# Reading a nanobody interface, mutant by mutant

The target is poly(3-hydroxyalkanoate) depolymerase from Chitinophaga solisilvae, possibly a single domain of it, and the binder is a nanobody (VHH).

Target sequence: MKSEIIHLITQILIEIIPDLADADIDPNESFVKLGANSVDRGELIALTIERLDLNIFPTELASAQTVNELADLIEEKG

Starting nanobody: DVQLQASGGGSVQAGGSLRLSCVASQNIFSRLIVGWYRQVPGSQRERVALIAGKMILYAGSVEGRFTISRDNAKNSIYLQMNNLKPEDSAVYYCRAFRRNDYWGQGTQVTVSS

The predicted pose of the binder on its target:
Amino acid sequence: MKSEIIHLITQILIEIIPDLADADIDPNESFVKLGANSVDRGELIALTIERLDLNIFPTELASAQTVNELADLIEEKG
Amino acid sequence: DVQLQASGGGSVQAGGSLRLSCVASQNIFSRLIVGWYRQVPGSQRERVALIAGKMILYAGSVEGRFTISRDNAKNSIYLQMNNLKPEDSAVYYCRAFRRNDYWGQGTQVTVSS
Repeated sequence: MKSEIIHLITQILIEIIPDLADADIDPNESFVKLGANSVDRGELIALTIERLDLNIFPTELASAQTVNELADLIEEKG
Repeated sequence: DVQLQASGGGSVQAGGSLRLSCVASQNIFSRLIVGWYRQVPGSQRERVALIAGKMILYAGSVEGRFTISRDNAKNSIYLQMNNLKPEDSAVYYCRAFRRNDYWGQGTQVTVSS
């Protein structure tokens, strides 16, 4: 379950930061260390909500600092 | 209790087509991530196609040949498989998940060269 959500988030992140397509993305690595600035992170959250058709507000996901944490919040709140 | 029933498998010559169906015993597909997976003996189950909200994803090996769809009125998802190849031979499983995780029993697809 969670691994599939991680996969979906990772696909969206690669869309935002295409250089990550060739990387072995650690779902526990911080977005900052993956090269995501504050605009990228906001875009990731917004696209994830919109594309996965989630019934949650962006502020409910704002605390996530890693792909794994974002997936946890989506599983909990989504 | 939710049950997923997969059907539509069979034997076909390479280049042929099959359509797989998966029917849920309850109206669950509109709210869940749904998809098809396949497994050959001795290998891990691999993702073939997913519908997650507005996202539809395919494995690269099937893109352009397979189409996943959902019919919420019939509590069903489908996998249209065109231009089948021997390497598509596998047991195909439907899955529906988000907080819960439901699997169908599988349907065998055999493609002969």

The site is mostly helical. The target offers hydrophobic side chains at M1, L8, I12 and L52, among polar ones such as E4, H7, Q11, R51 and D53. The nanobody meets them with its framework and its binding loops, the CDRs. Numbering runs sequentially along each chain and follows no antibody scheme.

Each mutant is built on the best design so far, the incumbent, and compared with it. All structures and outcomes here are computed, and none has been confirmed by experiment.

## 1. L50→V

Q: What happens when L50→V shortens a side chain in CDR2?

A: Predicted affinity decreases. The leucine only grazes target E4 and L8, and the valine mutant cannot be placed reliably on the target. Such light contacts do not explain the loss. L50 stays.

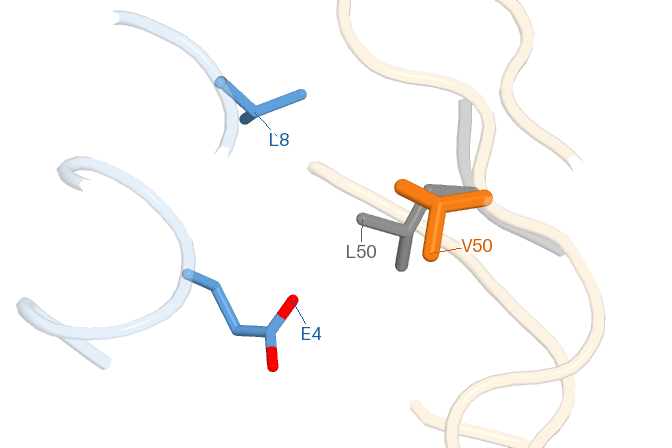
L50→V beside target E4 and L8, with the old side chain gray, the new one orange and target residues blue. Only one of the repeated predictions is pictured each time, with dashes for its possible hydrogen bonds; a bond that most other predictions lack is treated as absent in the text.

## 2. R99→Y

Q: How does R99→Y, trading charge for a ring in CDR3, fare?

A: It scores about level with the incumbent and is not kept. The arginine hydrogen-bonds to the backbone of target E75 and E76. Where the tyrosine sits is uncertain, but the tie suggests that arginine is not essential here.

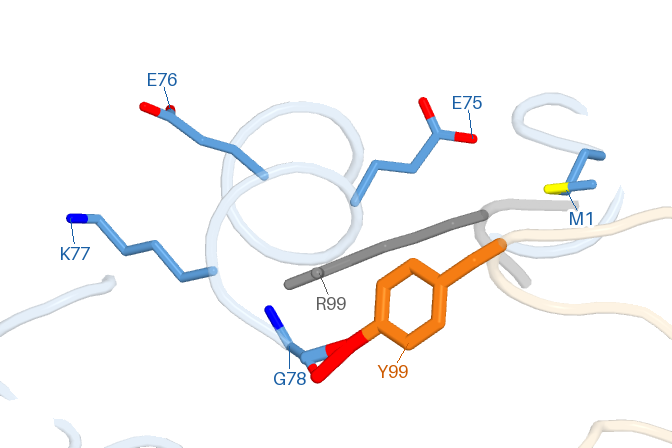
R99→Y with target M1 and E75 through G78.

## 3. F97→I/R99→V

Q: And if CDR3 takes two branched side chains, F97→I/R99→V?

A: The mutant scores below the incumbent. It gives up a ring lying against target M1 and E4, along with the arginine that reaches the target's backbone. No dependable model shows what replaces them, and neither mutation can be blamed alone.

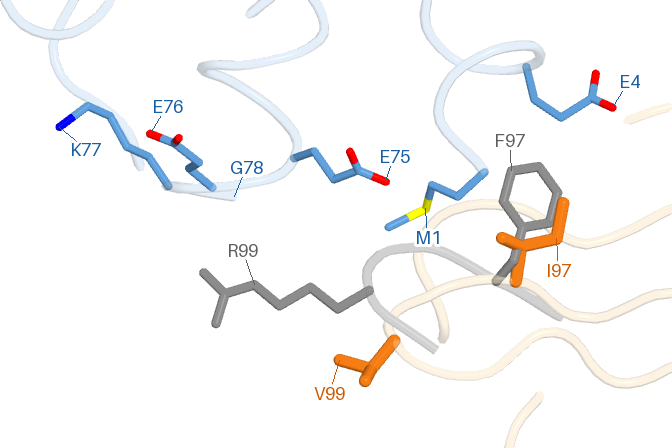
F97→I/R99→V with target M1, E4 and E75 through G78.

## 4. A52→L

Q: What does the added bulk of A52→L do in CDR2?

A: It decreases predicted affinity, so the alanine remains. Its methyl group rests on target L8. A leucine may be too long for that space, though the mutant's placement is too uncertain to show a clash.

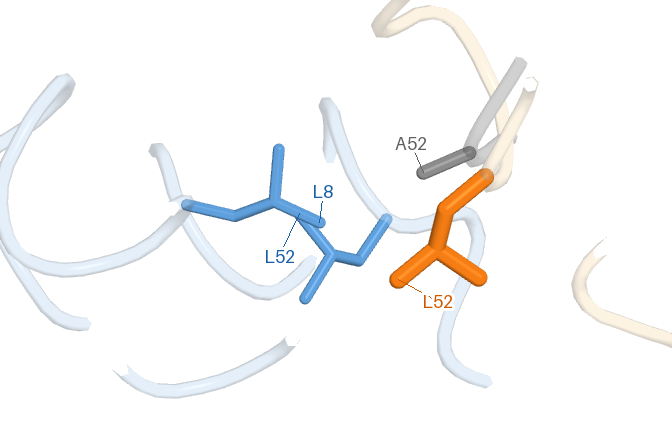
Binder mutation A52→L near target L8 and L52.

## 5. G53→N/K54→G

Q: Suppose G53→N/K54→G moves a glycine one step along CDR2?

A: This pair scores below the incumbent. Binder G53 only brushes the target, but K54 lies against target R51, shares a backbone hydrogen bond with it and forms a salt bridge with target D53. Losing the lysine or reshaping the turn could each be costly, and there is no trustworthy structure to consult.

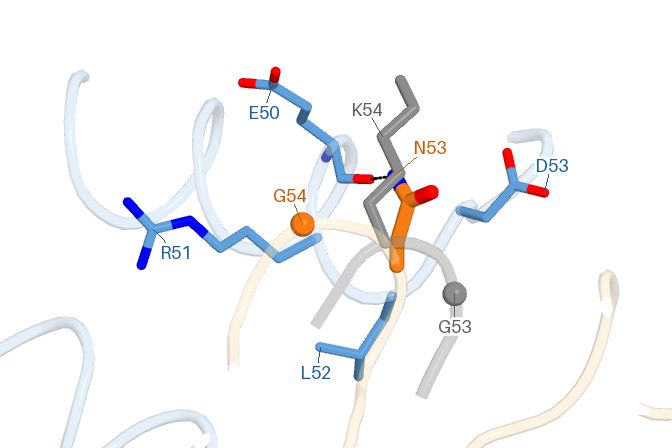
G53→N/K54→G beside target E50, R51, L52 and D53.

## 6. F97→L

Q: What follows when F97→L removes a ring from CDR3?

A: Predicted affinity is essentially unchanged, and F97 stays. Leucine keeps the contact with target M1 but lets go of E4, which binder I33 and R47 now touch. Hydrogen bonds to target H7 and E76 also disappear, so gains and losses may cancel.

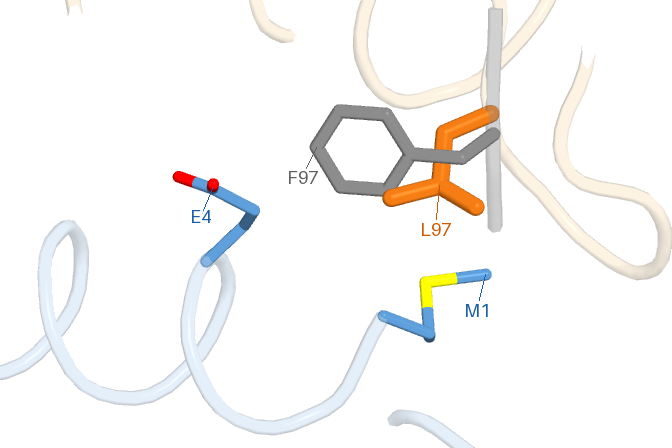
F97→L with target M1 and E4.

## 7. I33→F

Q: What follows when I33→F adds a ring to CDR1?

A: Predicted affinity increases, and this mutant becomes the incumbent. Isoleucine hardly reaches target I5 and L8, whereas phenylalanine settles against target L8 and L52. Binder L50 also closes onto L8. Fuller burial of this hydrophobic patch is the likely benefit.

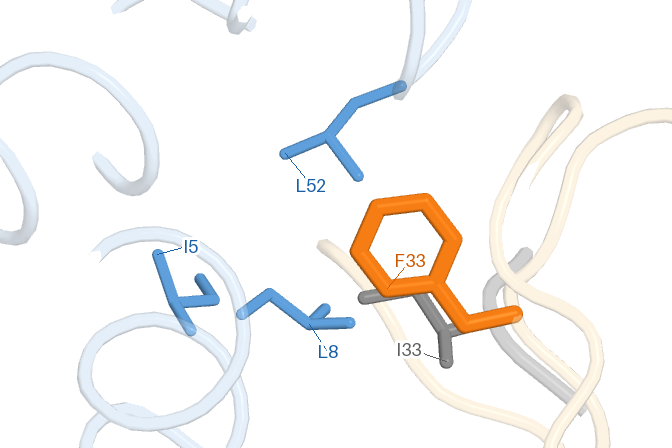
I33→F with target I5, L8 and L52.

## 8. G53→P/L57→T

Q: How does CDR2 respond to G53→P/L57→T?

A: The mutant scores above the incumbent, and both mutations carry forward. Proline presses on target L52 and D53, which glycine merely skims. Threonine replaces a loosely engaged leucine and both touches and hydrogen-bonds to target H7, a natural partner for a hydroxyl. Binder K54 meanwhile loses its salt bridge to target D53. This comparison alone cannot divide the credit.

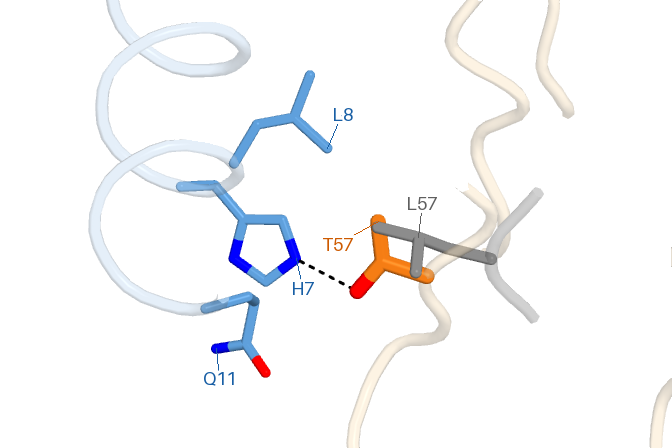
L57→T with target H7, L8 and Q11.

## 9. L50→F/F97→W

Q: What about larger side chains in both CDR2 and CDR3, L50→F/F97→W?

A: Predicted affinity decreases sharply. In the incumbent, L50 fits against target E4 and L8, and F97 against M1 and E4. Enlarging both might crowd E4, but the mutant yields no reliable complex, and the two effects cannot be separated.

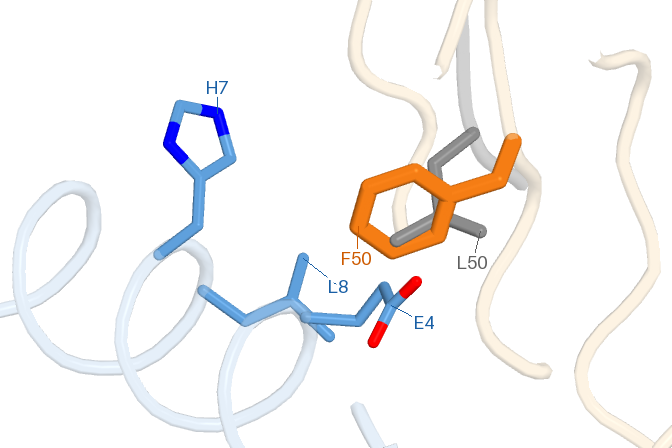
L50→F with target E4, H7 and L8.

## 10. M55→Y

Q: Where does M55→Y, in CDR2, leave the design?

A: It scores below the incumbent. Methionine lies across target L8, Q11, I12 and R51. Tyrosine keeps all those neighbors and adds a hydrogen bond to target E15, so the contacts do not explain the result. An extra hydrogen bond need not be a net gain.

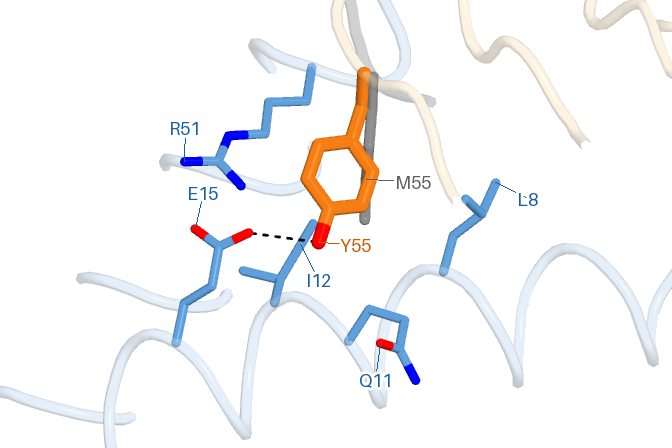
M55→Y with target L8, Q11, I12, E15 and R51.

## 11. L50→S

Q: What if L50→S makes this CDR2 position small and polar?

A: The mutant scores far below the incumbent. Leucine's packing against target E4 and L8 disappears, serine finds no lasting partner, and binder T57 loses its hydrogen bond to target H7. Together with the valine result, this suggests that the position needs leucine's hydrophobic reach.

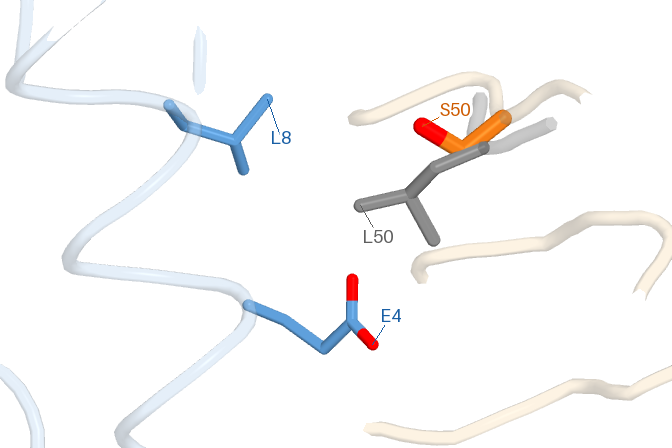
L50→S with target E4 and L8.

## 12. F97→K/R99→T

Q: What comes of relocating a positive charge in CDR3 with F97→K/R99→T?

A: A large decrease in predicted affinity follows, with no clear binding arrangement. Binder F97 covers target M1 and E4, while R99 by now only grazes target K77 and G78. Lost hydrophobic packing at 97 is a plausible cause, although the pair does not isolate it.

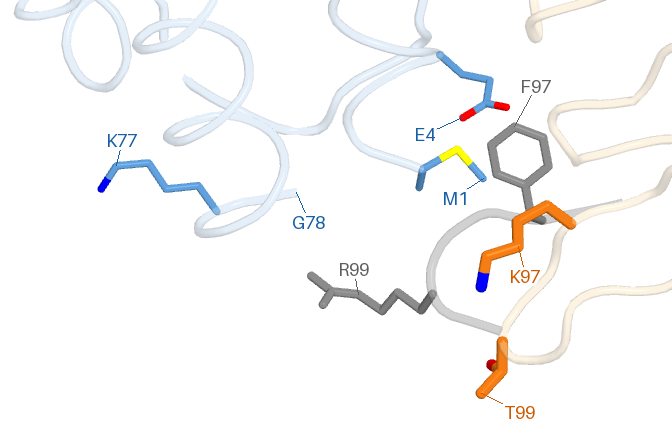
F97→K/R99→T with target M1, E4, K77 and G78.

## 13. P53→G

Q: What happens when P53→G restores the original CDR2 glycine?

A: Predicted affinity holds about steady, and the incumbent keeps its proline. Glycine loosens the contact with target L52 and D53, and binder F33 loses its packing, but K54 regains its salt bridge to target D53. Since this mutant still carries T57, the tie points to L57→T as the main source of the gain in mutant 8.

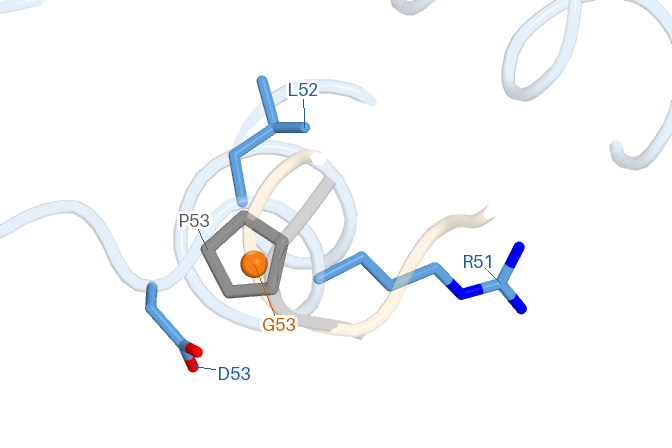
P53→G beside target R51, L52 and D53.

## 14. K54→G

Q: How does K54→G in CDR2 fare on its own?

A: It scores below the incumbent. The backbone hydrogen bond with target R51 survives, as it needs no side chain. Gone are the lysine's packing against target E50 and R51 and its salt bridge, now made with E50. The side chain therefore seems to contribute, though glycine may also loosen the loop.

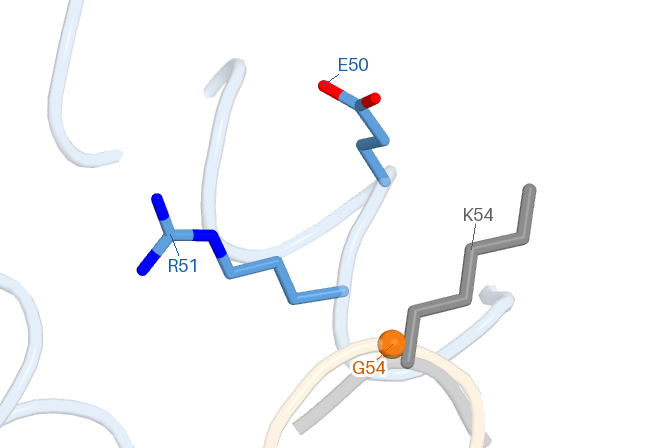
K54→G with target E50 and R51.

## 15. T57→M

Q: What does the longer side chain of T57→M bring to CDR2?

A: Predicted affinity decreases, and T57 stays. Methionine spreads over target H7, L8 and Q11 but gives up threonine's hydrogen bond to H7. Leucine lacks that bond too, so a short polar partner appears to suit this spot better than hydrophobic bulk.

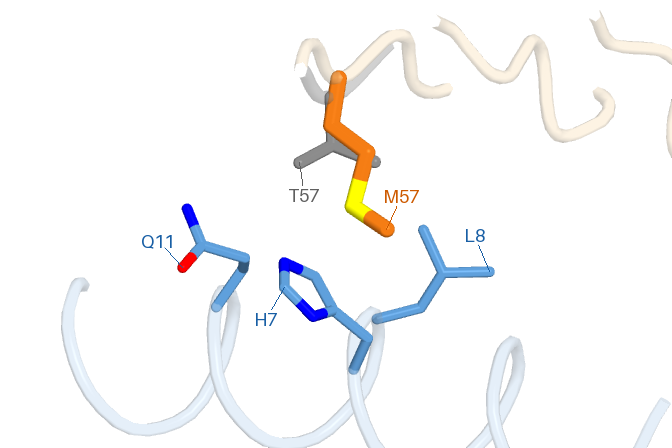
T57→M with target H7, L8 and Q11.

## 16. R98→L

Q: And a hydrophobic replacement in CDR3, R98→L?

A: The mutant scores below the incumbent. Arginine hydrogen-bonds to the backbone of target L52 and D53. A leucine side chain cannot donate such bonds and only skims target M1, which probably explains the loss.

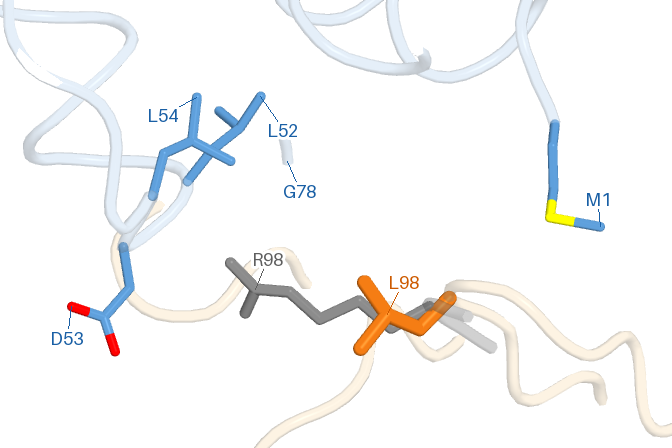
R98→L with target M1, L52, D53, L54 and G78.

## 17. F33→E/F97→N

Q: What if F33→E/F97→N swaps rings in CDR1 and CDR3 for polar groups?

A: Predicted affinity decreases steeply. Binder F33 covers target L8 and L52, and F97 covers M1 and E4. Polar replacements should match this largely hydrophobic surface poorly, but the mutant has no convincing placement, and each mutation's share is unknown.

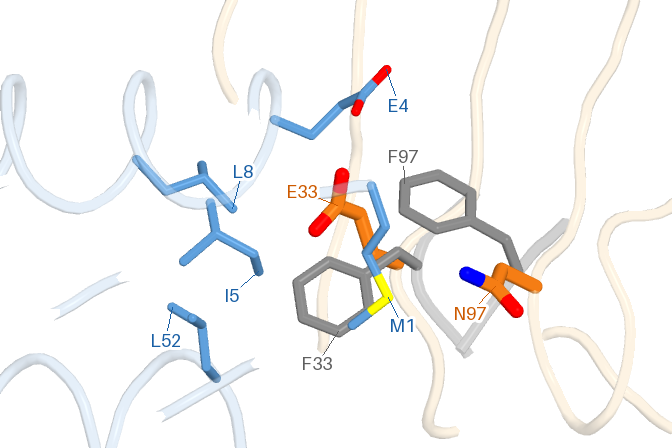
F33→E/F97→N, overlaid on the earlier design's position, with target M1, E4, I5, L8 and L52.

## 18. A52→P

Q: What does A52→P do next to the proline already in CDR2?

A: It increases predicted affinity and is carried forward. Alanine by now sits only loosely near target L8, R51 and L52, and proline nestles against them all. Binder Y58 gains contact with target Q11, while M55 loses much of its packing. Given the earlier leucine result, a compact ring may fill the space without overfilling it, and may also stiffen the loop.

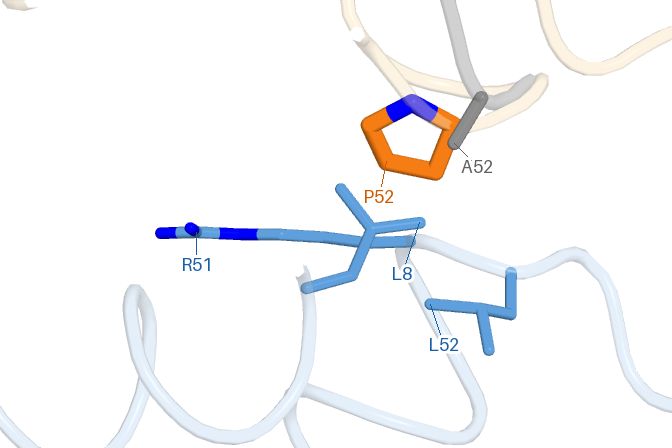
Binder mutation A52→P with target L8, R51 and L52.

## 19. V34→P

Q: How does a proline in CDR1, V34→P, fare?

A: The mutant scores above the incumbent and replaces it. Neither residue makes lasting contact with the target, so the effect is presumably indirect, perhaps through backbone shape. Binder Y37 regains packing on target E4, R47 its salt bridge to E4, and M55 its contact with target L8, while binder L50 and P52 give up some packing.

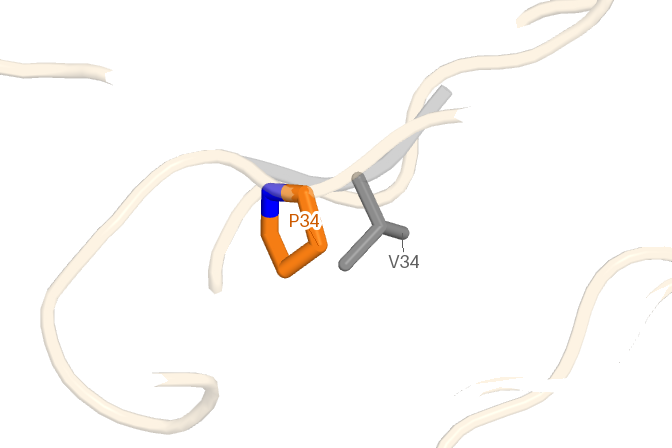
V34→P, with no target residue close enough to draw.

## What this target wants

The best design overall is mutant 19, which carries I33→F/V34→P/A52→P/G53→P/L57→T. It scores far above the start, and its interface is predicted with confidence.

Final nanobody: DVQLQASGGGSVQAGGSLRLSCVASQNIFSRLFPGWYRQVPGSQRERVALIPPKMITYAGSVEGRFTISRDNAKNSIYLQMNNLKPEDSAVYYCRAFRRNDYWGQGTQVTVSS

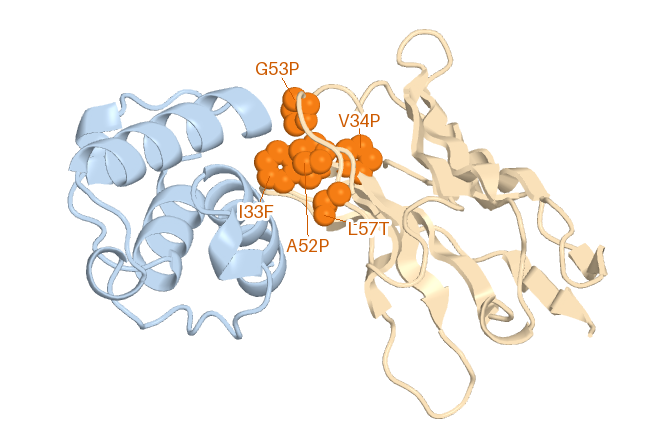
The final complex, with the target pale blue, the binder pale orange and side chains that differ from the start as orange spheres.

The predictions favor fitted hydrophobic cover over target L8 and L52: an aromatic ring at binder position 33, leucine at 50, compact proline at 52 and methionine at 55. Against target M1, position 97 accepts phenylalanine or leucine. Proline at 34 appears to help indirectly, while 53 takes proline or glycine and 99 tolerates tyrosine.

Around that core, they favor polar partners: threonine at 57 for target H7, lysine at 54 for the acidic residues near target R51, and arginine at 98 for the target's backbone. Binder Y37, R47 and R95 hold target E4 in the model, though no mutant tests them.

The predictions argue against shrinking binder L50, placing leucine at 52 or tyrosine at 55, stripping the side chain from 54, or making 57 or 98 hydrophobic. They also strongly disfavor enlarging 50 and 97 together, and both paired mutations that make 97 polar.